User: The target is a KTSC domain-containing protein from Caulobacteraceae bacterium.

Target sequence: MTDPKRVLENRASSSYIAEYSAPKIELADLDKLQQLRHLNLNKKIETKLQEIKKEYDELVELNDWNNFVDTFECRVECEVGQTYYLYEDISEDVRQFYPNGRKFLSIVHPDEFRIKYKYHGASKINSFGFFEKYN

Starting antibody Fv, numbered sequentially along each chain: VH: EVQLVESGAEVKKPGSSVKVSCKASGGFSRRNGVTWVRQAPGQGLEWVGGFLLRKGTTNYAQKFQGRVTITADESTSTAYMELTSLTSEDTAVYYCARLASNVYGPADPWGQGTLVTVSS VL: DIQLTQSPSSLSASVGDRVTITCQASQDIYRWLNWYQQKPGKAPNLLIYDASNLYTGVPSRFRGSGSGTDFTFTISSLQPEDIATYYCQQDLSPLPTFGQGTRLEIK

Backbone model:
């Protein structure tokens, strides 16, 4: 009563203009409606943040994979859409020239090699030029 | 789509130096390298040396060690090979070629070649 | 240095023939061998890399095989445009070397 601006605590107080022929919304109902709107907005924000976090995590995984693939020799310039298999040769003869072994990409499937290299999986280049893990 | 264009033919006197350039029309990636191969008239291919851009290192065939310097300028996408103390045995076509990664592996594309003639 | 010896040094064959060229390394180079074609007056072109991998855009009549010290390059059906000198090249070591070349002519 005293001064309509003396909006009571949020759940009880704010009638904007009490002398109107007002709608049926009582002061407590208006406070509750405001609380529901804040909850729905917070839920939308949280959902957006979860989506952004998921996308961020996917980009981190992509970056980590590309940093790993970058340690392998591209024997020739790699082509979009081509599957490459990741190999490591740790034989003694190779280590005289490459002390940590020789990592290379190949189009040859692991089942087709007669000499067994250490196999690190497969990858395909997407249209943006990033290596994606390939199963 | 990458093309390598080399500098023009040169005629040199014994004891002088030559510097051959090689420009990549599509640019060099930081992962790339450049290799230099020569071919004397009627002879086979002979590796001279190369430069690995990511490592920033050079390597030269023993025969040329001390006489050859290979450099690259990423800003102009141009590689250079300088050979000093020329003799008539250095008369050859000098090719540059692109390496896909930081090792001296398969090379593609190749430049058109630069004829260097060493005569008195 | 790792030496590569090609055989034969030259040969003539007819269109449609199967042509075989060999490359022998002075030591085990595993599969680190590449094949180049050089047509008269032109720069070399990569045909085969890592012993047996056909380079993009290269006709399927070209084939490479072998490992260790003995490598083979084959043209299954010779075409007129295959007049060239063919070179093997190893890259096991950071000092790559070439074979002496094989000159192919068409009868």
């Amino acid at each position: 009563m005293t001064d309509p601006k003396r909006v009571l605590e949020n759940r009880a107080s704010s009638s904007y203009i009490a002398e109107y022929s007002a709608p049926k919304i009582e002061l407590a109902d208006l406070d509750k409606l405001q609380q529901l709107r804040h909850l729905n907005l917070n839920k939308k924000i949280e959902t957006k943040l979860q989506e952004i976090k998921k996308e961020y995590d996917e980009l981190v995984e992509l970056n980590d994979w590309n940093n790993f693939v970058d340690t392998f020799e591209c024997r020739v310039e790699c082509e979009v859409g081509q599957t490459y298999y990741l190999y490591e040769d740790i034989s003694e003869d190779v280590r005289q020239f490459y002390p940590n072994g020789r990592k290379f990409l190949s189009i040859v499937h692991p089942d087709e090699f007669r000499i067994k290299y250490k196999y690190h999986g497969a990858s395909k280049i997407n249209s943006f030029g990033f290596f994606e893990k390939y199963n | 789509e990458v093309q390598l264009v080399e500098s023009g033919a040169e005629v040199k006197k014994p004891g002088s130096s030559v510097k051959v350039s090689c420009k990549a029309s599509g640019g060099f990636s930081r992962r790339n390298g450049v290799t230099w191969v020569r071919q004397a008239p009627g002879q086979g291919l002979e590796w001279v040396g190369g430069f690995l851009l990511r490592k920033g290192t050079t390597n030269y065939a023993q025969k040329f060690q001390g006489r050859v310097t290979i450099t690259a300028d990423e800003s102009t996408s141009t590689a250079y090979m300088e050979l000093t103390s020329l003799t008539s045995e250095d008369t050859a076509v000098y090719y540059c070629a692109r390496l896909a990664s930081n090792v001296y592996g398969p090379a593609d594309p190749w430049g058109q070649g630069t004829l260097v003639t060493v005569s008195s | 240095d790792i030496q590569l010896t090609q055989s034969p040094s030259s040969l003539s064959a007819s269109v449609g023939d199967r042509v075989t060229i060999t490359c022998q390394a002075s030591q085990d180079i595993y599969r680190w061998l590449n094949w180049y074609q050089q047509k008269p007056g032109k720069a070399p072109n990569l045909l085969i890399y890592d012993a047996s991998n056909l380079y993009t855009g290269v006709p399927s009549r070209f084939r490479g095989s072998g490992s260790g010290t003995d490598f083979t390059f084959t043209i299954s059906s010779l075409q007129p445009e295959d007049i060239a000198t063919y070179y093997c090249q190893q890259d096991l070591s950071p000092l790559p070397t070439f074979g002496q070349g094989t000159r192919l002519e068409i009868k």

Reply: All structures and binding changes here are computed predictions, not measurements.

User: The first round is heavy V103T, at a valine resting against target E73. What happens?

Reply: The prediction is essentially unchanged, so the starting antibody remains the working design. Threonine still touches E73 and adds a hydrogen bond, which may only repay the cost of taking its hydroxyl out of water.

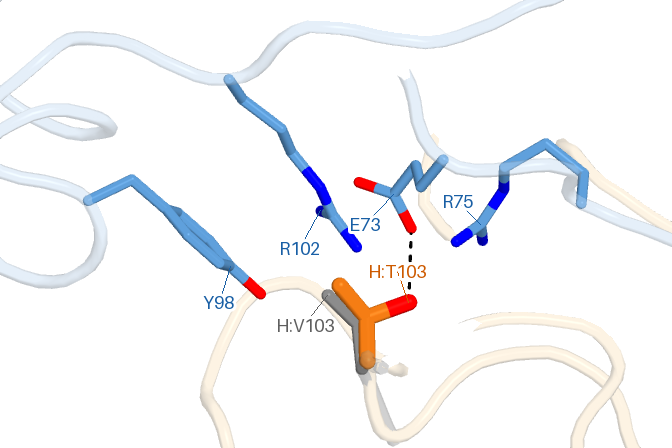
Heavy V103T, with the old side chain gray, the new one orange, and target E73, R75, Y98 and R102 blue. Here and below, any dashes link polar atoms that lie close in one sampled model; the text follows the consensus of the predictions, so the two can differ.

User: Heavy A100, in CDR-H3, touches target V76. How does A100M fare?

Reply: It comes out behind in the prediction and is dropped. Methionine reaches target E77 as well as V76, but light Y30 loses contact with target V94. The longer side chain may nudge the antibody out of position.

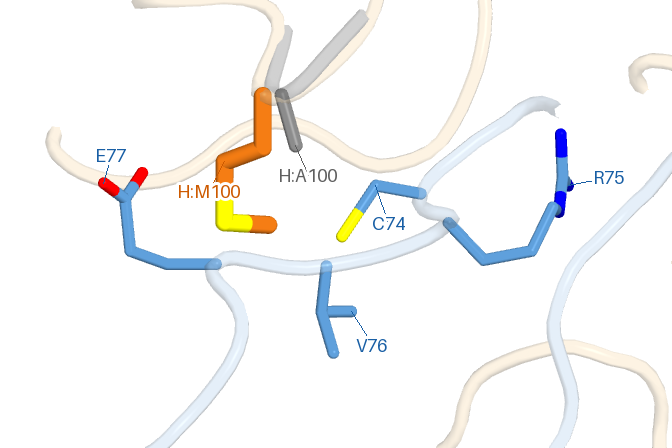
Heavy A100M beside target C74, R75, V76 and E77.

User: What about light D91F? That aspartate forms salt bridges with target R75 and R102.

Reply: The predicted effect is negative, so aspartate stays. Phenylalanine lies against both arginines and preserves a backbone hydrogen bond to R102, but its packing apparently cannot replace the charge pairing.

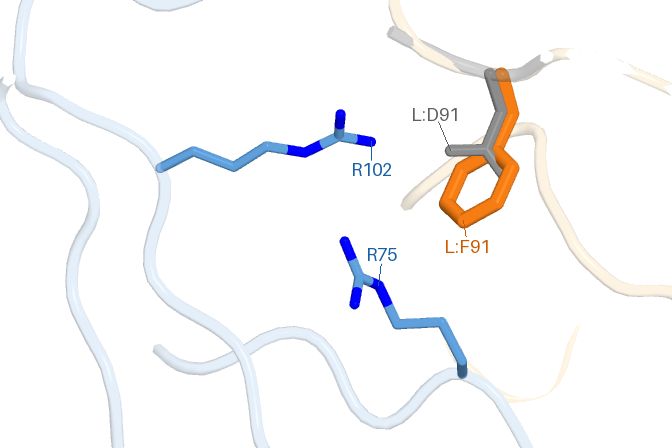
Light D91F with target R75 and R102.

User: Light Y49 is a framework residue lying against target R75 and V76. What does Y49P do?

Reply: It comes out about level in the prediction and is not kept. Proline touches V76 but not R75, while heavy A100 gains contact with target C74. The aromatic ring seems dispensable.

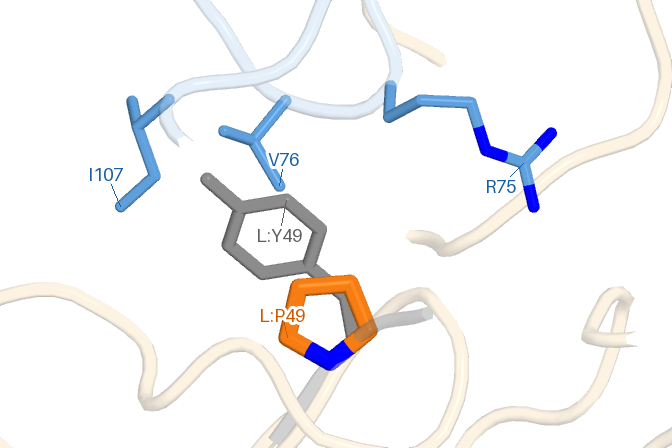
Light Y49P near target R75, V76 and I107.

User: And light Y49R, replacing the same tyrosine beside target R75 and V76?

Reply: By the model, this variant is far less likely to bind, and it is discarded. No reliable bound arrangement emerges. Since proline is tolerated, the likely problem is the positive charge placed next to target R75.

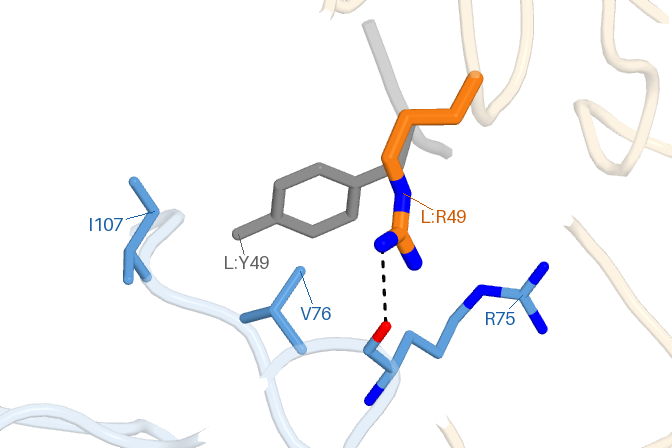
Light Y49R with target R75, V76 and I107.

User: Light D50 sits against target R75 and forms a salt bridge with it. How does D50M turn out?

Reply: It falls far behind in the prediction, so D50 is retained. The antibody's placement becomes too uncertain to read contacts from. Neutral methionine probably deprives R75 of an important countercharge.

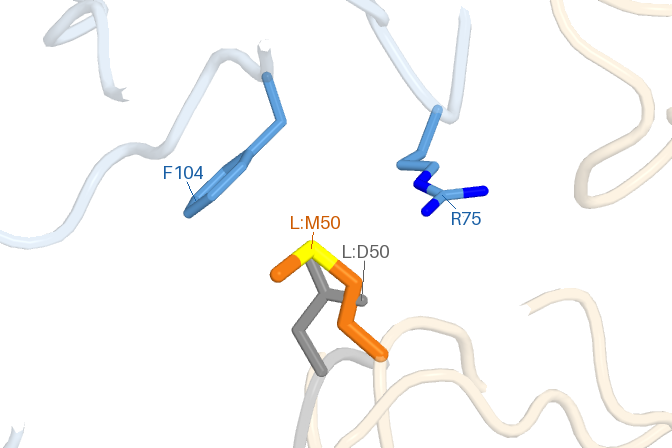
Light D50M alongside target R75 and F104.

User: Next is light R31H, in CDR-L1, where arginine touches target F113 and Y117. What is the result?

Reply: The predicted effect is positive, and light R31H enters the working design. Histidine keeps those contacts, reaches target F104 and hydrogen-bonds to Y117. Light Y30 trades target V94 for I115, and light S67 gains a hydrogen bond to target R114. A compact, polar ring plausibly suits this aromatic patch better than a long, charged chain.

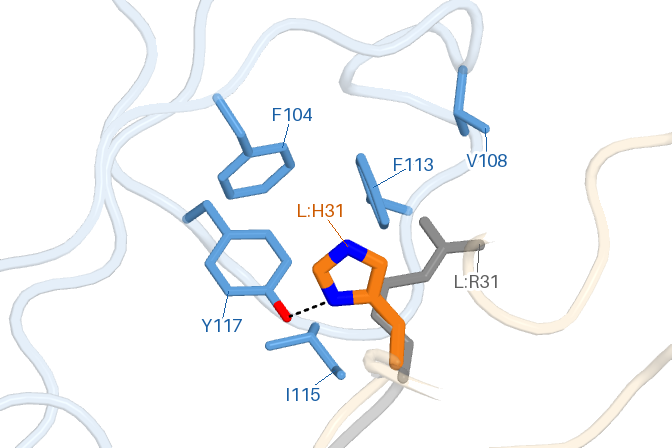
Light R31H among target F104, V108, F113, I115 and Y117.

User: Heavy N32 only grazes target E77. Does N32H change anything?

Reply: The predicted effect is neutral, and asparagine stays. Histidine hydrogen-bonds to E77, but the salt bridges from heavy R31 to target D70 and heavy R98 to E77 disappear, as does light S67's bond to target R114. The gain and losses may offset each other.

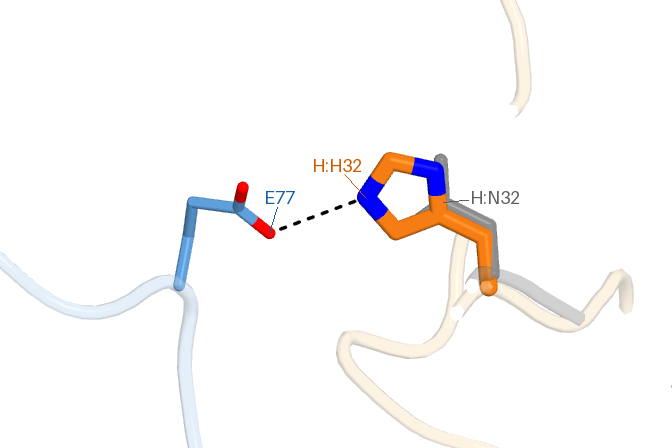
Heavy N32H next to target E77.

User: What about light Y55F, at a tyrosine leaning on target V76?

Reply: By the model, it is about as likely to bind as the working design, which stands. Phenylalanine still covers V76, suggesting that the hydroxyl adds little. Light S67's bond to target R114 is lost without evident cost.

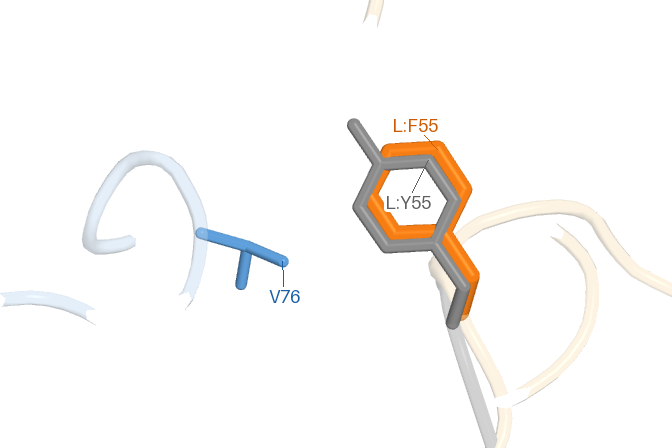
Light Y55F beside target V76.

User: Light S93, in CDR-L3, contacts target F97. How does S93I do?

Reply: The prediction hardly moves, so serine remains. Isoleucine touches F97 while light L92 stops doing so, perhaps exchanging one hydrophobic contact for another.

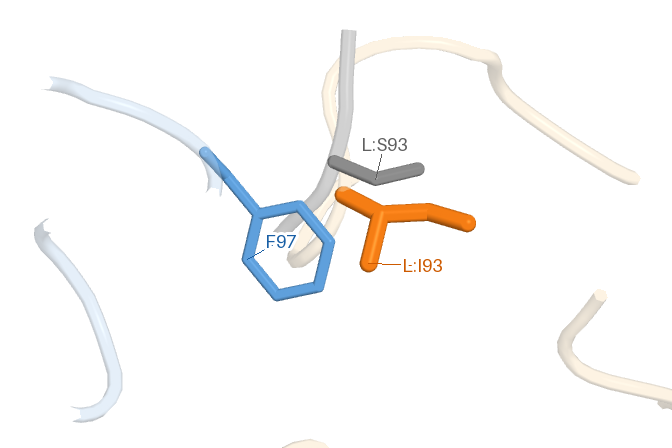
Light S93I with target F97.

User: Light W32 lies against target R75, R102 and F104. What follows from W32E?

Reply: The predicted effect is strongly negative, and the substitution is rejected. The model finds no dependable way to seat this variant. Although glutamate could attract the arginines, the site probably needs tryptophan's broad face, which can pack against both arginine and aromatic side chains.

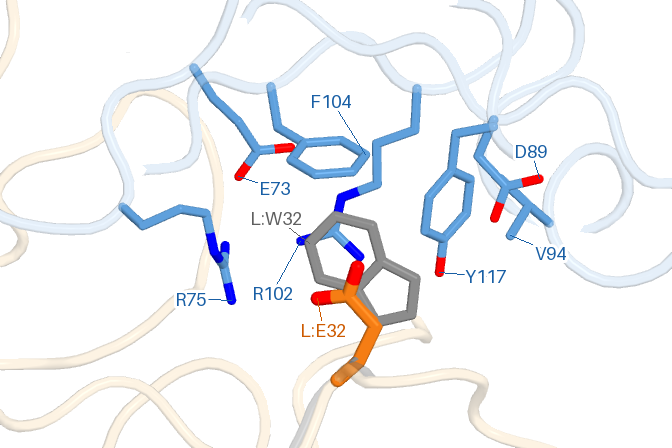
Light W32E laid onto the earlier design's pose, with target residues including R75, D89, R102 and F104.

User: Heavy S101 touches target E73 and hydrogen-bonds to the backbone of C74. What does S101I bring?

Reply: It roughly ties with the working design in the prediction and is not adopted. Isoleucine rests on C74 and bonds to it backbone to backbone. Heavy R54 gains a salt bridge with target D70, and heavy N102 a hydrogen bond to its backbone. Losses may balance this: heavy R98's bridge to target E77, light Y30's packing on target D93, and light S67's bond to target R114.

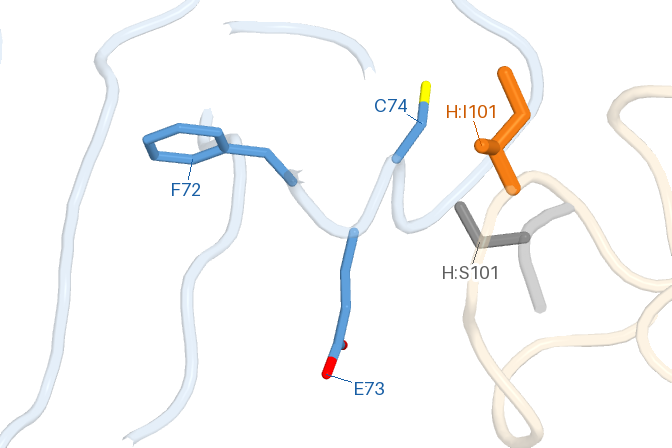
Heavy S101I near target F72, E73 and C74.

User: Light Y30 now hydrogen-bonds to target S91 and D93 and touches I115. How does Y30E fare?

Reply: It comes out ahead in the prediction and joins light R31H in the working design. Glutamate hydrogen-bonds to target S91 and Y117 and lies against D93 and I115. Light W32 gains a hydrogen bond to target D89, and light L92 reaches D93. Charge alone would argue against glutamate so near D89 and D93, but the rearranged contacts may outweigh that repulsion.

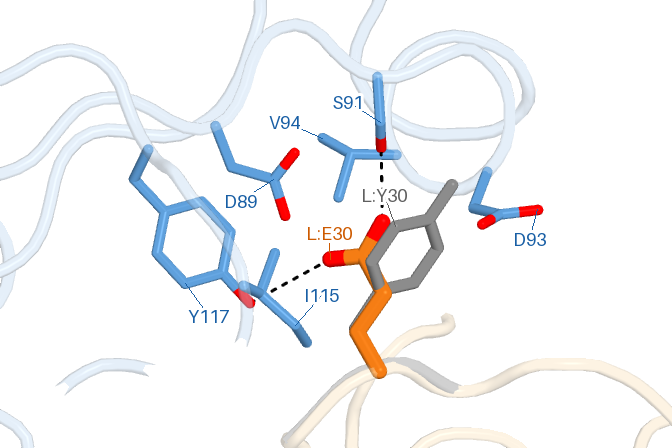
Light Y30E among target D89, S91, D93, V94, I115 and Y117.

User: Heavy P106, in CDR-H3, rests on target R75. What happens with P106W?

Reply: The antibody is much less likely to bind, by the model, so proline stays. Tryptophan touches target R75 and V76, but heavy A100 loses V76. The hydrogen bonds from heavy S101 to target C74 and light W32 to target D89 also vanish. Added bulk, or the loss of proline's rigidity, may disturb the surrounding fit.

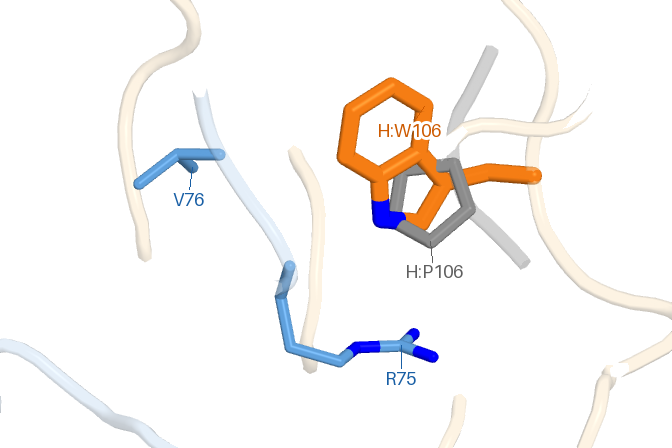
Heavy P106W with target R75 and V76.

User: Heavy R30 has no consistent contact with the target. What does R30Y do?

Reply: The predicted effect is negligible, and the working design is unchanged. Tyrosine finds no lasting partner either, which probably explains the result.

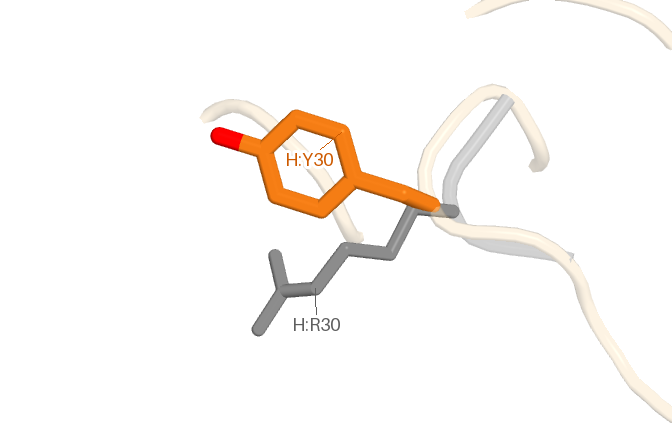
Heavy R30Y, with no target residue close enough to be drawn.

User: Which design is best overall?

Reply: The one carrying light Y30E/R31H, which comes out far ahead of the start in the prediction and has a confidently modelled interface.

Its sequence: VH: EVQLVESGAEVKKPGSSVKVSCKASGGFSRRNGVTWVRQAPGQGLEWVGGFLLRKGTTNYAQKFQGRVTITADESTSTAYMELTSLTSEDTAVYYCARLASNVYGPADPWGQGTLVTVSS VL: DIQLTQSPSSLSASVGDRVTITCQASQDIEHWLNWYQQKPGKAPNLLIYDASNLYTGVPSRFRGSGSGTDFTFTISSLQPEDIATYYCQQDLSPLPTFGQGTRLEIK

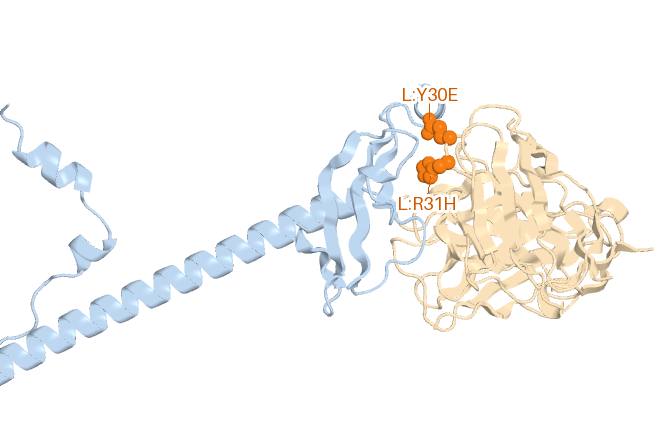
The whole final complex, with the target pale blue, the antibody pale orange and the light Y30E/R31H side chains as orange spheres.

User: What does this target want from a binder?

Reply: The predictions favor surrounding target R75 and R102 with acidic side chains and a broad ring. Light D50 and D91 supply the charge, and light W32 the ring. Close by, they favor compact residues at heavy A100 and P106, where larger replacements touch more of the target but cost contacts elsewhere.

The predicted gains lie in CDR-L1: histidine at light 31 against target F104, F113 and Y117, and, with that histidine present, glutamate at light 30 hydrogen-bonding to target S91 and Y117. Heavy 30, 32, 101 and 103 and light 55 and 93 accept the substitutions tried without benefit, as light 49 accepts proline.

By the model, a design should avoid arginine at light 49, hydrophobic replacements for light D50 or D91, an acid in place of light W32, and extra bulk at heavy 100 or 106.